# Side-chain changes in a minibinder against a GntR family regulator

The target is a GntR family transcriptional regulator from Alphaproteobacteria, and the binder is a 73-residue minibinder.

Target sequence: MNVRLRQTDPIAPQLVAALRQSIADMRLRPGEALSEKDIALRYGVSRQPVREAFIKLSEAGLVEIRPSRGTFVMKISVRAVANARFVREAIEADITRDAGRLAKPHHVETLRRCLGEQEAAAAADDYWRFNQCDEAFHRAIAEIVECDYAWRVVESARIQTDRVRYLSLPAASPMPLLISQHSEIVERLEARDAEGAEAAMRRHLREILLALPRIAEANPELFSDTELPEHSRGLVSRDEG

Starting binder: MNLDDIDLDAFAEFFYNKYYHKYFAKYEKEIWKYKDENSKGIGPEEFDKLFLKFLYKYDRKLFEKLYKKFKKQ

Folding the sequences together gives this model.
């Protein structure tokens, strides 16, 4: 469940984490108005840390603060999701290629442990644990090349894609498929096949583009726009007619 | 079964951690309609309890099945 706030720790970071999770798993719906008063009451805090949390969430692109109008959960933008994926691919594919050169046996062991945990989460139908393991997997690859800045950019971009992944799990991108894609990446890294690892990561990160237009069409009320940007159109709409 | 006799906070935590994704996918439109009619502006913790109240009212058989699993843990 949601984290009960610990009064001995800073309140606003705890609120940010709880609200981010709830936006990602759709407990707070795109377009929904957020009330400082209601949230403060619910968590037993003053309104000041709630305002601070809203500012942080706005900086992360999860809410929009409208002066005099209130704070609203951002609707999903197909353009924003595709742009985030484009950035993720550019960085993570390059990171993964270098990891194919730099990975040591203990790095591969860490990645296989992440896969084992993802398999366990999938077997338990535990989406929350699966998503945490997914993030740990991508982070572990980035750590091989020791570029903290690259991971911070990727982490920020993941915020934009989380809700679409949640919506896609019932049909378009089931957990076993995602695990098999991760497994291929690990096999390539273990074999020191840098170019194969890079290609596997690109295919994995393009998975969302296959589902995105259909999810937007099925859920127009959740989306602020529905057209893919030019850089993504050739990747999704392969003219197989 | 009487909803007032249940530790709904604990049951909601169990539901969120193990079953939420599955049944949100099944009931997505209905739970949002139910939320709009019953509790606008409520944070995520109340949404989980609201979802269980929705199941209690509209899919009692599923509610009772999940409750038995909760009590067996």
């Amino acid at each position: 469940m949601n984290v009960r706030l610990r009064q001995t720790d800073p309140i606003a970071p705890q609120l940010v984490a709880a609200l981010r999770q709830s936006i990602a798993d759709m407990r707070l719906r795109p377009g929904e108005a957020l009330s400082e008063k209601d949230i403060a009451l619910r968590y037993g805090v003053s309104r000041q840390p709630v305002r601070e949390a809203f500012i942080k969430l706005s900086e992360a692109g999860l809410v929009e603060i409208r002066p005099s109008r209130g704070t609203f959960v951002m609707k999903i933008s197909v353009r924003a999701v595709a742009n985030a994926r484009f950035v993720r691919e550019a960085i993570e594919a390059d990171i993964t290629r270098d990891a194919g050169r730099l990975a040591k046996p203990h790095h591969v062991e860490t990645l296989r442990r992440c896969l084992g945990e993802q398999e366990a989460a999938a077997a338990a139908d535990d989406y929350w644990r699966f998503n945490q393991c997914d993030e740990a997997f991508h982070r572990a690859i980035a750590e091989i090349v020791e570029c903290d800045y690259a991971w911070r950019v990727v982490e920020s971009a993941r915020i934009q894609t989380d809700r679409v992944r949640y919506l896609s799990l019932p049909a378009a991108s089931p957990m076993p498929l995602l695990i098999s894609q991760h497994s291929e990446i690990v096999e390539r890294l273990e074999a020191r096949d840098a170019e194969g690892a890079e290609a596997a990561m690109r295919r994995h990160l393009r998975e969302i583009l296959l589902a995105l237009p259909r999810i937007a069409e099925a859920n127009p009320e959740l989306f602020s726009d529905t057209e893919l940007p030019e850089h993504s159109r050739g990747l999704v709409s392969r003219d197989e007619g | 079964m009487n909803l007032d006799d249940i530790d709904l906070d604990a049951f909601a935590e169990f539901f969120y951690n193990k079953y939420y994704h599955k049944y949100f996918a099944k009931y997505e439109k209905e739970i949002w309609k139910y939320k709009d009619e019953n509790s606008k502006g409520i944070g995520p913790e109340e949404f989980d309890k609201l979802f269980l109240k929705f199941l209690y009212k509209y899919d009692r058989k599923l509610f009772e099945k999940l409750y038995k699993k909760f009590k067996k843990q």

The site centres on target D25, M26, R27 and R29, where a hydrophobic side chain lies among charged ones. Two binder helices, joined by a loop, face this surface. All structures and binding outcomes here are computational estimates, and none has been measured. Each candidate is compared with the reference, the best design so far. Residues are the binder's unless assigned to the target.

## 1. F24L/K29T

Modelling suggests that, upon F24L/K29T, the binder loses much of its affinity. In the first helix, F24 rests against target M26, while K29 grazes target A218, N219 and E221. The candidate cannot be placed reliably, leaving the cause unresolved.

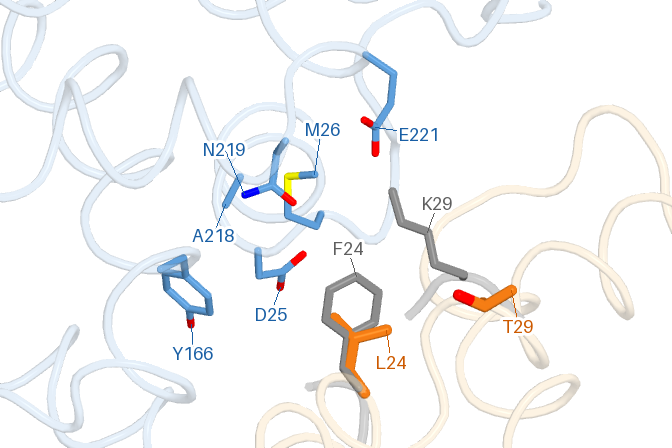
F24L/K29T, with old side chains in gray, new ones in orange, and target residues including M26 and N219 in blue. Throughout, dashed lines are the polar contacts of just the one model drawn; some don't hold up in repeat predictions, and the text doesn't count them.

## 2. Y16F/W32Y/I42G/E45F

In this model, Y16F/W32Y/I42G/E45F appears to leave binding about the same, and the reference stands. F16 lacks the hydroxyl and loses hydrogen bonds to target Q21, D25 and R27, while Y32 gives up target L222. New packing of F45 against target I39, R42 and Y43 may compensate.

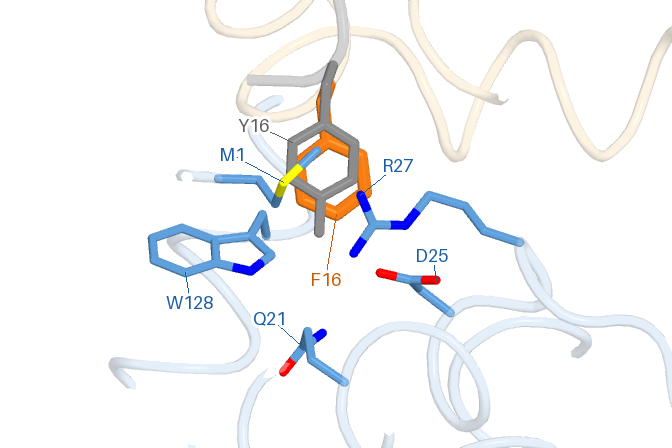
Y16F beside target Q21, D25 and R27.

## 3. E13D/E28F

The E13D/E28F variant's affinity is estimated to be far higher, and it becomes the reference. In the first helix, E28 only skims target L167, N219 and L222, whereas F28 nestles against them. A ring covering these leucines plausibly explains the gain, since D13 makes no lasting contact, but the changes are not separated.

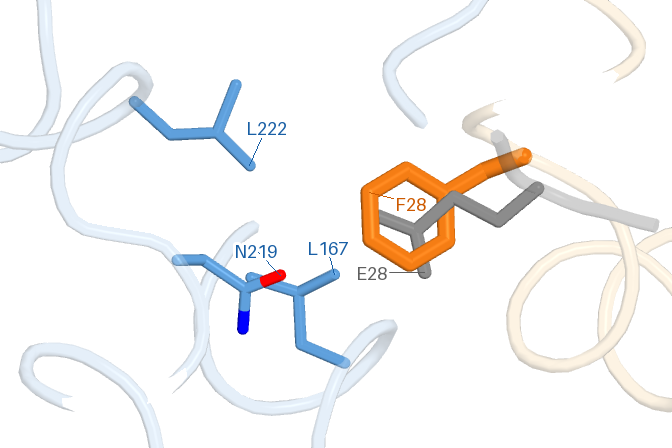
E28F beside target L167, N219 and L222.

## 4. N17Y/E45D

In the presence of N17Y/E45D, predicted binding appears essentially unaffected, and neither change is kept. Y17 gains contact with target W128, while the shorter D45, in the second helix, loses packing against target N2 and a hydrogen bond to the target V3 backbone. These effects may cancel.

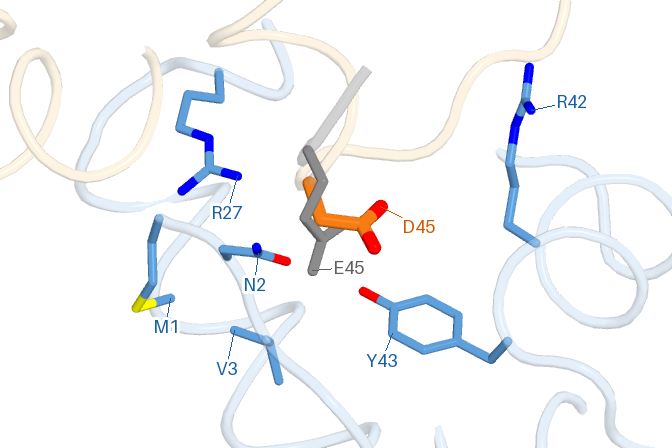
E45D near target N2, V3 and R42.

## 5. K35W/F47A

Compared with the reference, the binder carrying K35W/F47A shows a large loss of computed affinity. The changes remove a salt bridge to target E32 and a ring lying against target R27. No dependable arrangement emerges to show which matters more.

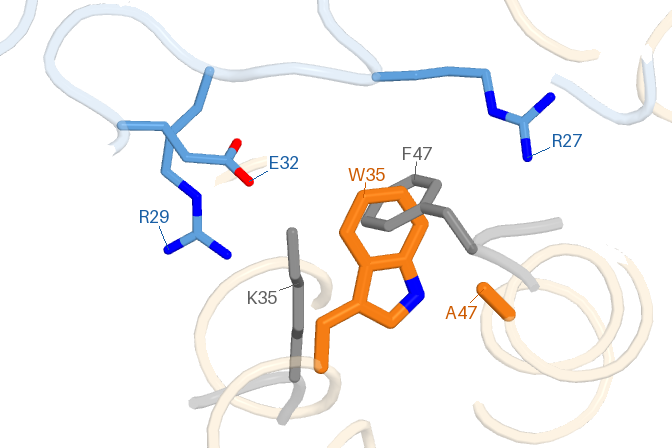
K35W/F47A with target R27, R29 and E32.

## 6. F28P/E45D

Given F28P/E45D, the binder is expected to bind worse. P28 abandons target L167, N219 and L222, and proline may also distort the helix here. D45 still touches target N2 and is tolerated in candidate 4, so replacing F28 is the likelier cause.

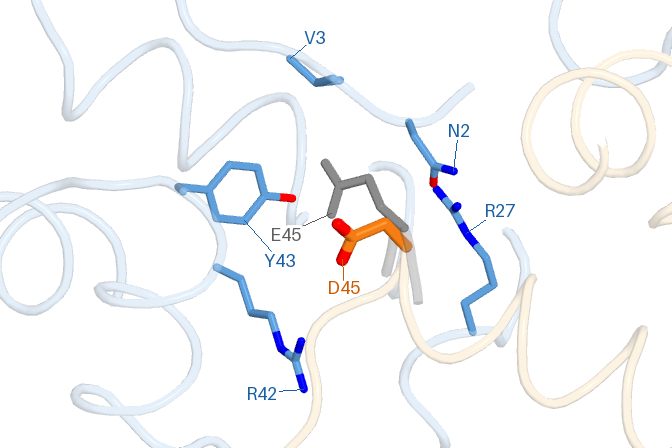
E45D with target N2, V3 and Y43.

## 7. G41S/I42S/E45D/D48L

Modelling suggests that, upon G41S/I42S/E45D/D48L, the binder gains affinity, and all four changes carry forward. In the loop, S42 hydrogen-bonds to target E32, which loses its salt bridge with K35. D45 leaves the target's N-terminus to pair with target R42, and L48 replaces a salt bridge to target R27 with packing. No single change can be credited.

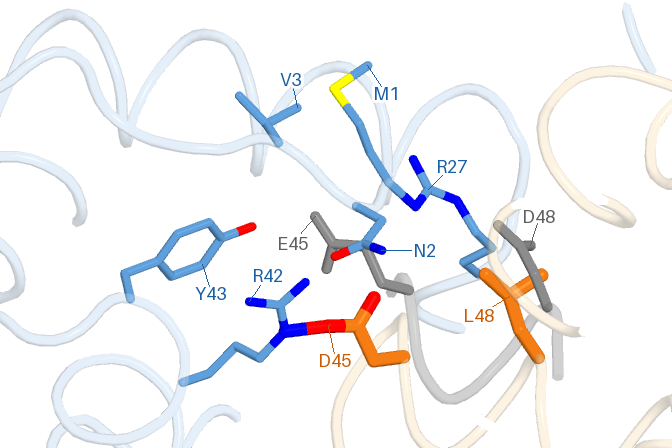
E45D/D48L near target M1, R27 and R42.

## 8. D13H/Y20R

In this model, D13H/Y20R appears to leave the binder far worse at binding, with no well-defined position. D13 is peripheral, but Y20 lies against target D25 and R27 and hydrogen-bonds to the former's backbone. Arginine probably forfeits that fit and may repel target R27.

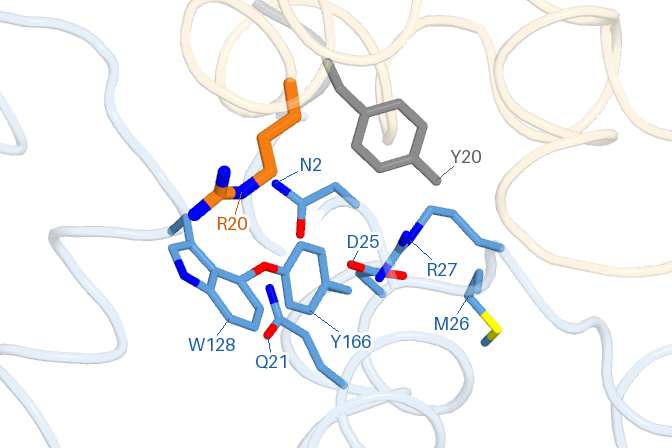
Y20R beside target D25, M26 and R27.

## 9. K29L/K35I

The K29L/K35I variant's affinity is estimated to be far below that of the reference. K29 hydrogen-bonds to target N219 and the target A218 backbone, which leucine's side chain cannot do. That loss seems the likelier cause, because I35 removes a positive charge close to target R29.

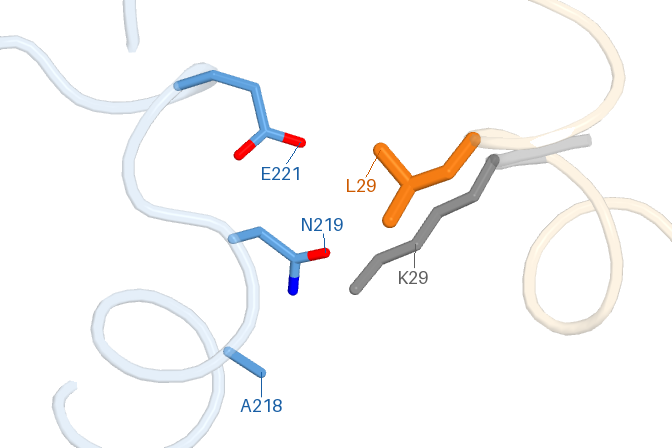
K29L near target A218, N219 and E221.

## 10. P44E/F47D

With P44E/F47D, predicted binding appears greatly diminished. In the second helix, E44 loses contact with target L28 but gains hydrogen bonds to target S22 and Y43 and a salt bridge to target R42. D47 gives up packing against target R27 and puts negative charge near target E32. The new polar contacts apparently cannot repay these costs.

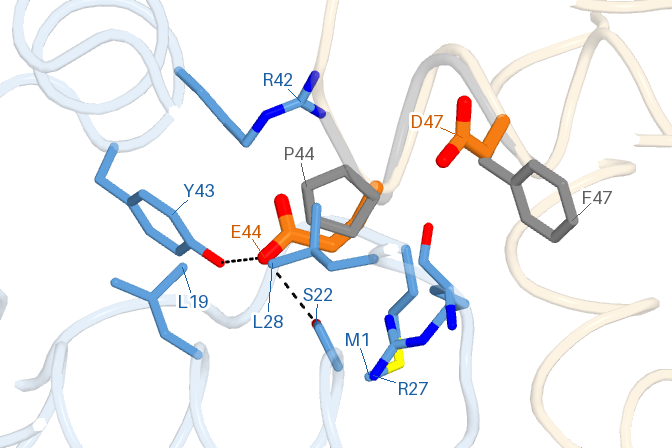
P44E/F47D with target S22, R27, R42 and Y43.

## 11. W32Q/P44Q

Relative to the reference, the binder carrying W32Q/P44Q shows a steep loss of modelled affinity, and its placement is uncertain. W32 spans target M26, R29, P30 and L222, while P44 fits against target S22, R27 and L28. Flexible, polar glutamines probably replace these rings poorly.

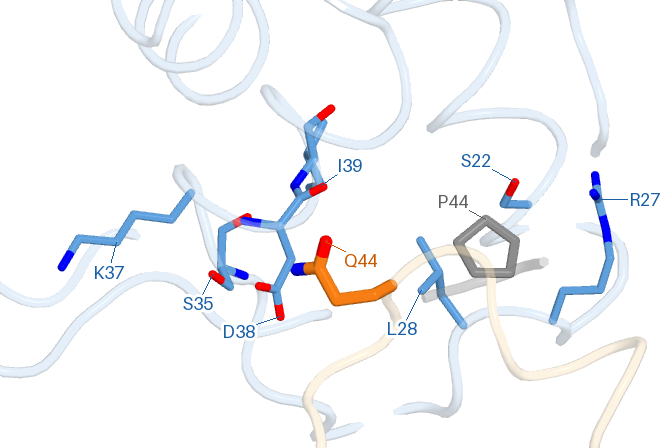
P44Q laid onto the reference pose, near target S22, R27 and L28.

## 12. A25P/G43L

If given A25P/G43L, the binder is predicted to bind better, and this candidate becomes the reference. A25 touches target P170, whereas P25 also reaches target Y127 and Y166. In the loop, L43 settles against target D38, I39 and R42, where glycine offers no side chain. Both add nonpolar surface, and either may contribute.

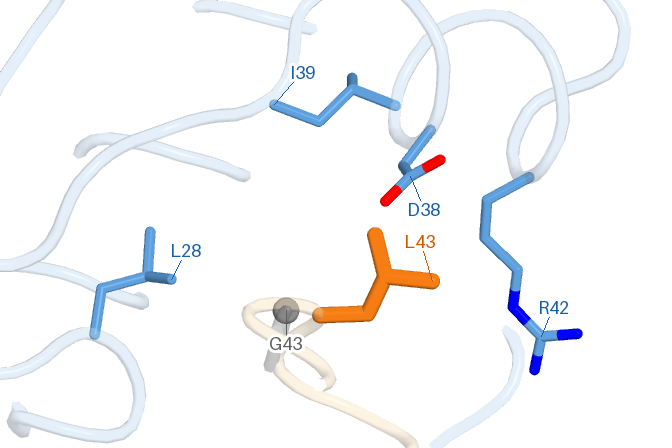
G43L beside target D38, I39 and R42.

## 13. F24M/K29R/L43M/L48F

Modelling suggests that, upon F24M/K29R/L43M/L48F, the binder loses affinity sharply. M24 and F48 keep their partners, but M43 loses target D38, and binder R29 trades a hydrogen bond to target A218 for a salt bridge with target E221. The unchanged Y16 loses hydrogen bonds to target D25 and R27, suggesting a wider disturbance.

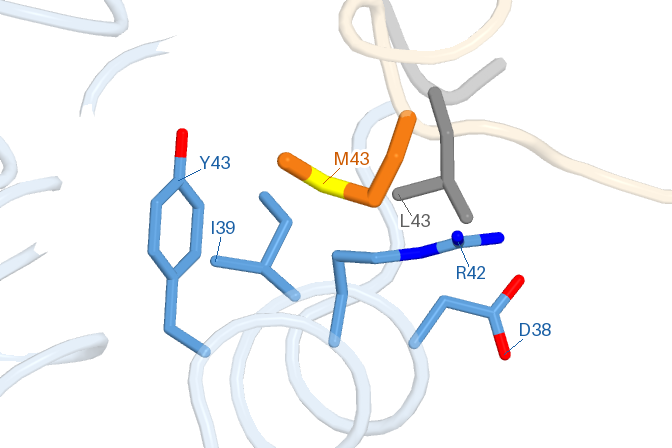
L43M with target D38, I39 and R42.

## 14. H21F/W32F

In this model, H21F/W32F appears to leave binding far weaker, and no trustworthy complex results. H21, in the first helix, contacts target D25 and W128 and hydrogen-bonds to target Y166. Phenylalanine cannot make that bond, and at position 32 it offers a smaller ring. Either could matter.

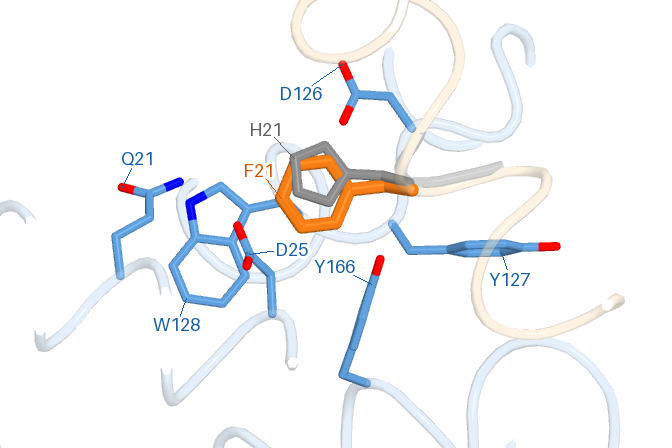
H21F laid onto the reference pose, near target D25, W128 and Y166.

## 15. N17Y/W32F

The N17Y/W32F variant's affinity is estimated to be close to that of the reference, which stays. Position 17 makes no persistent contact before or after, and F32 retains target M26, R29 and L222 while losing target P30. This tolerance points to H21F as the main liability in candidate 14.

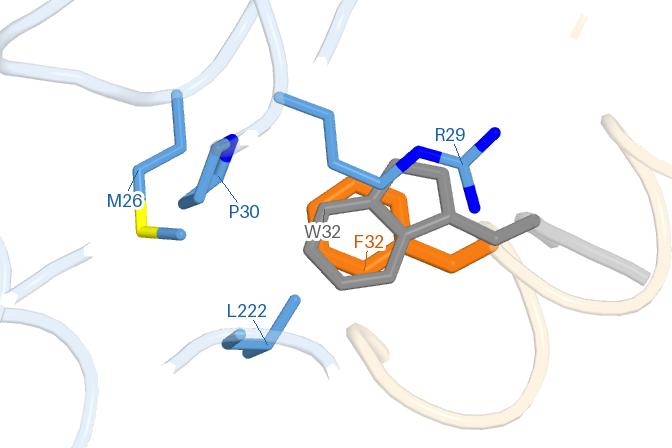
W32F beside target M26, R29, P30 and L222.

## 16. F24W/S41F

In the presence of F24W/S41F, computed binding appears severely diminished. F24 lies against target M26 and Y166, while loop residue S41 only brushes target E32. Larger rings may crowd the interface, but the candidate's geometry is too uncertain to confirm this.

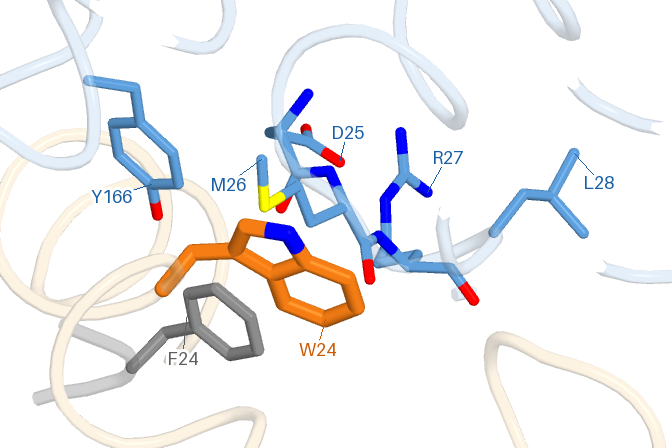
F24W laid onto the reference pose, near target M26 and Y166.

## What the target wants from a binder

The best design is candidate 12, which carries E13D/A25P/E28F/G41S/I42S/G43L/E45D/D48L. Its interface is confidently modelled, and it is predicted to bind far better than the start.

Final binder: MNLDDIDLDAFADFFYNKYYHKYFPKYFKEIWKYKDENSKSSLPDEFLKLFLKFLYKYDRKLFEKLYKKFKKQ

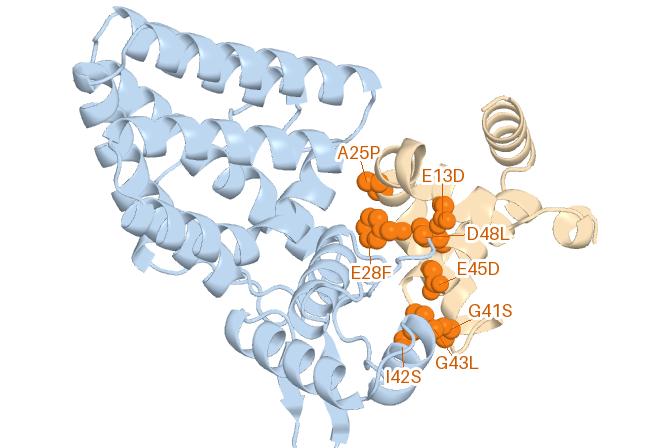
The final complex, with the target pale blue, the binder pale orange, and side chains differing from the start as orange spheres.

Along the first helix, the predictions favor aromatic side chains: F24 against target M26, F28 against target L167, and tryptophan or a smaller aromatic at 32. They also favor retaining the hydrogen bonds of Y20, H21 and K29, while the hydroxyl of Y16 seems more dispensable.

Around the loop and second helix, they favor a small polar residue at 42, an acid at 45 facing target R42, and nonpolar P44, F47 and L48 around target R27. Adding P25 and L43 together extends the packing in both regions.

The predictions disfavor replacing the contacting rings with small or charged side chains, putting proline at 28, and exchanging the hydrogen-bonding residues at 21 and 29 for nonpolar ones. Because every candidate combines changes, these preferences remain inferences.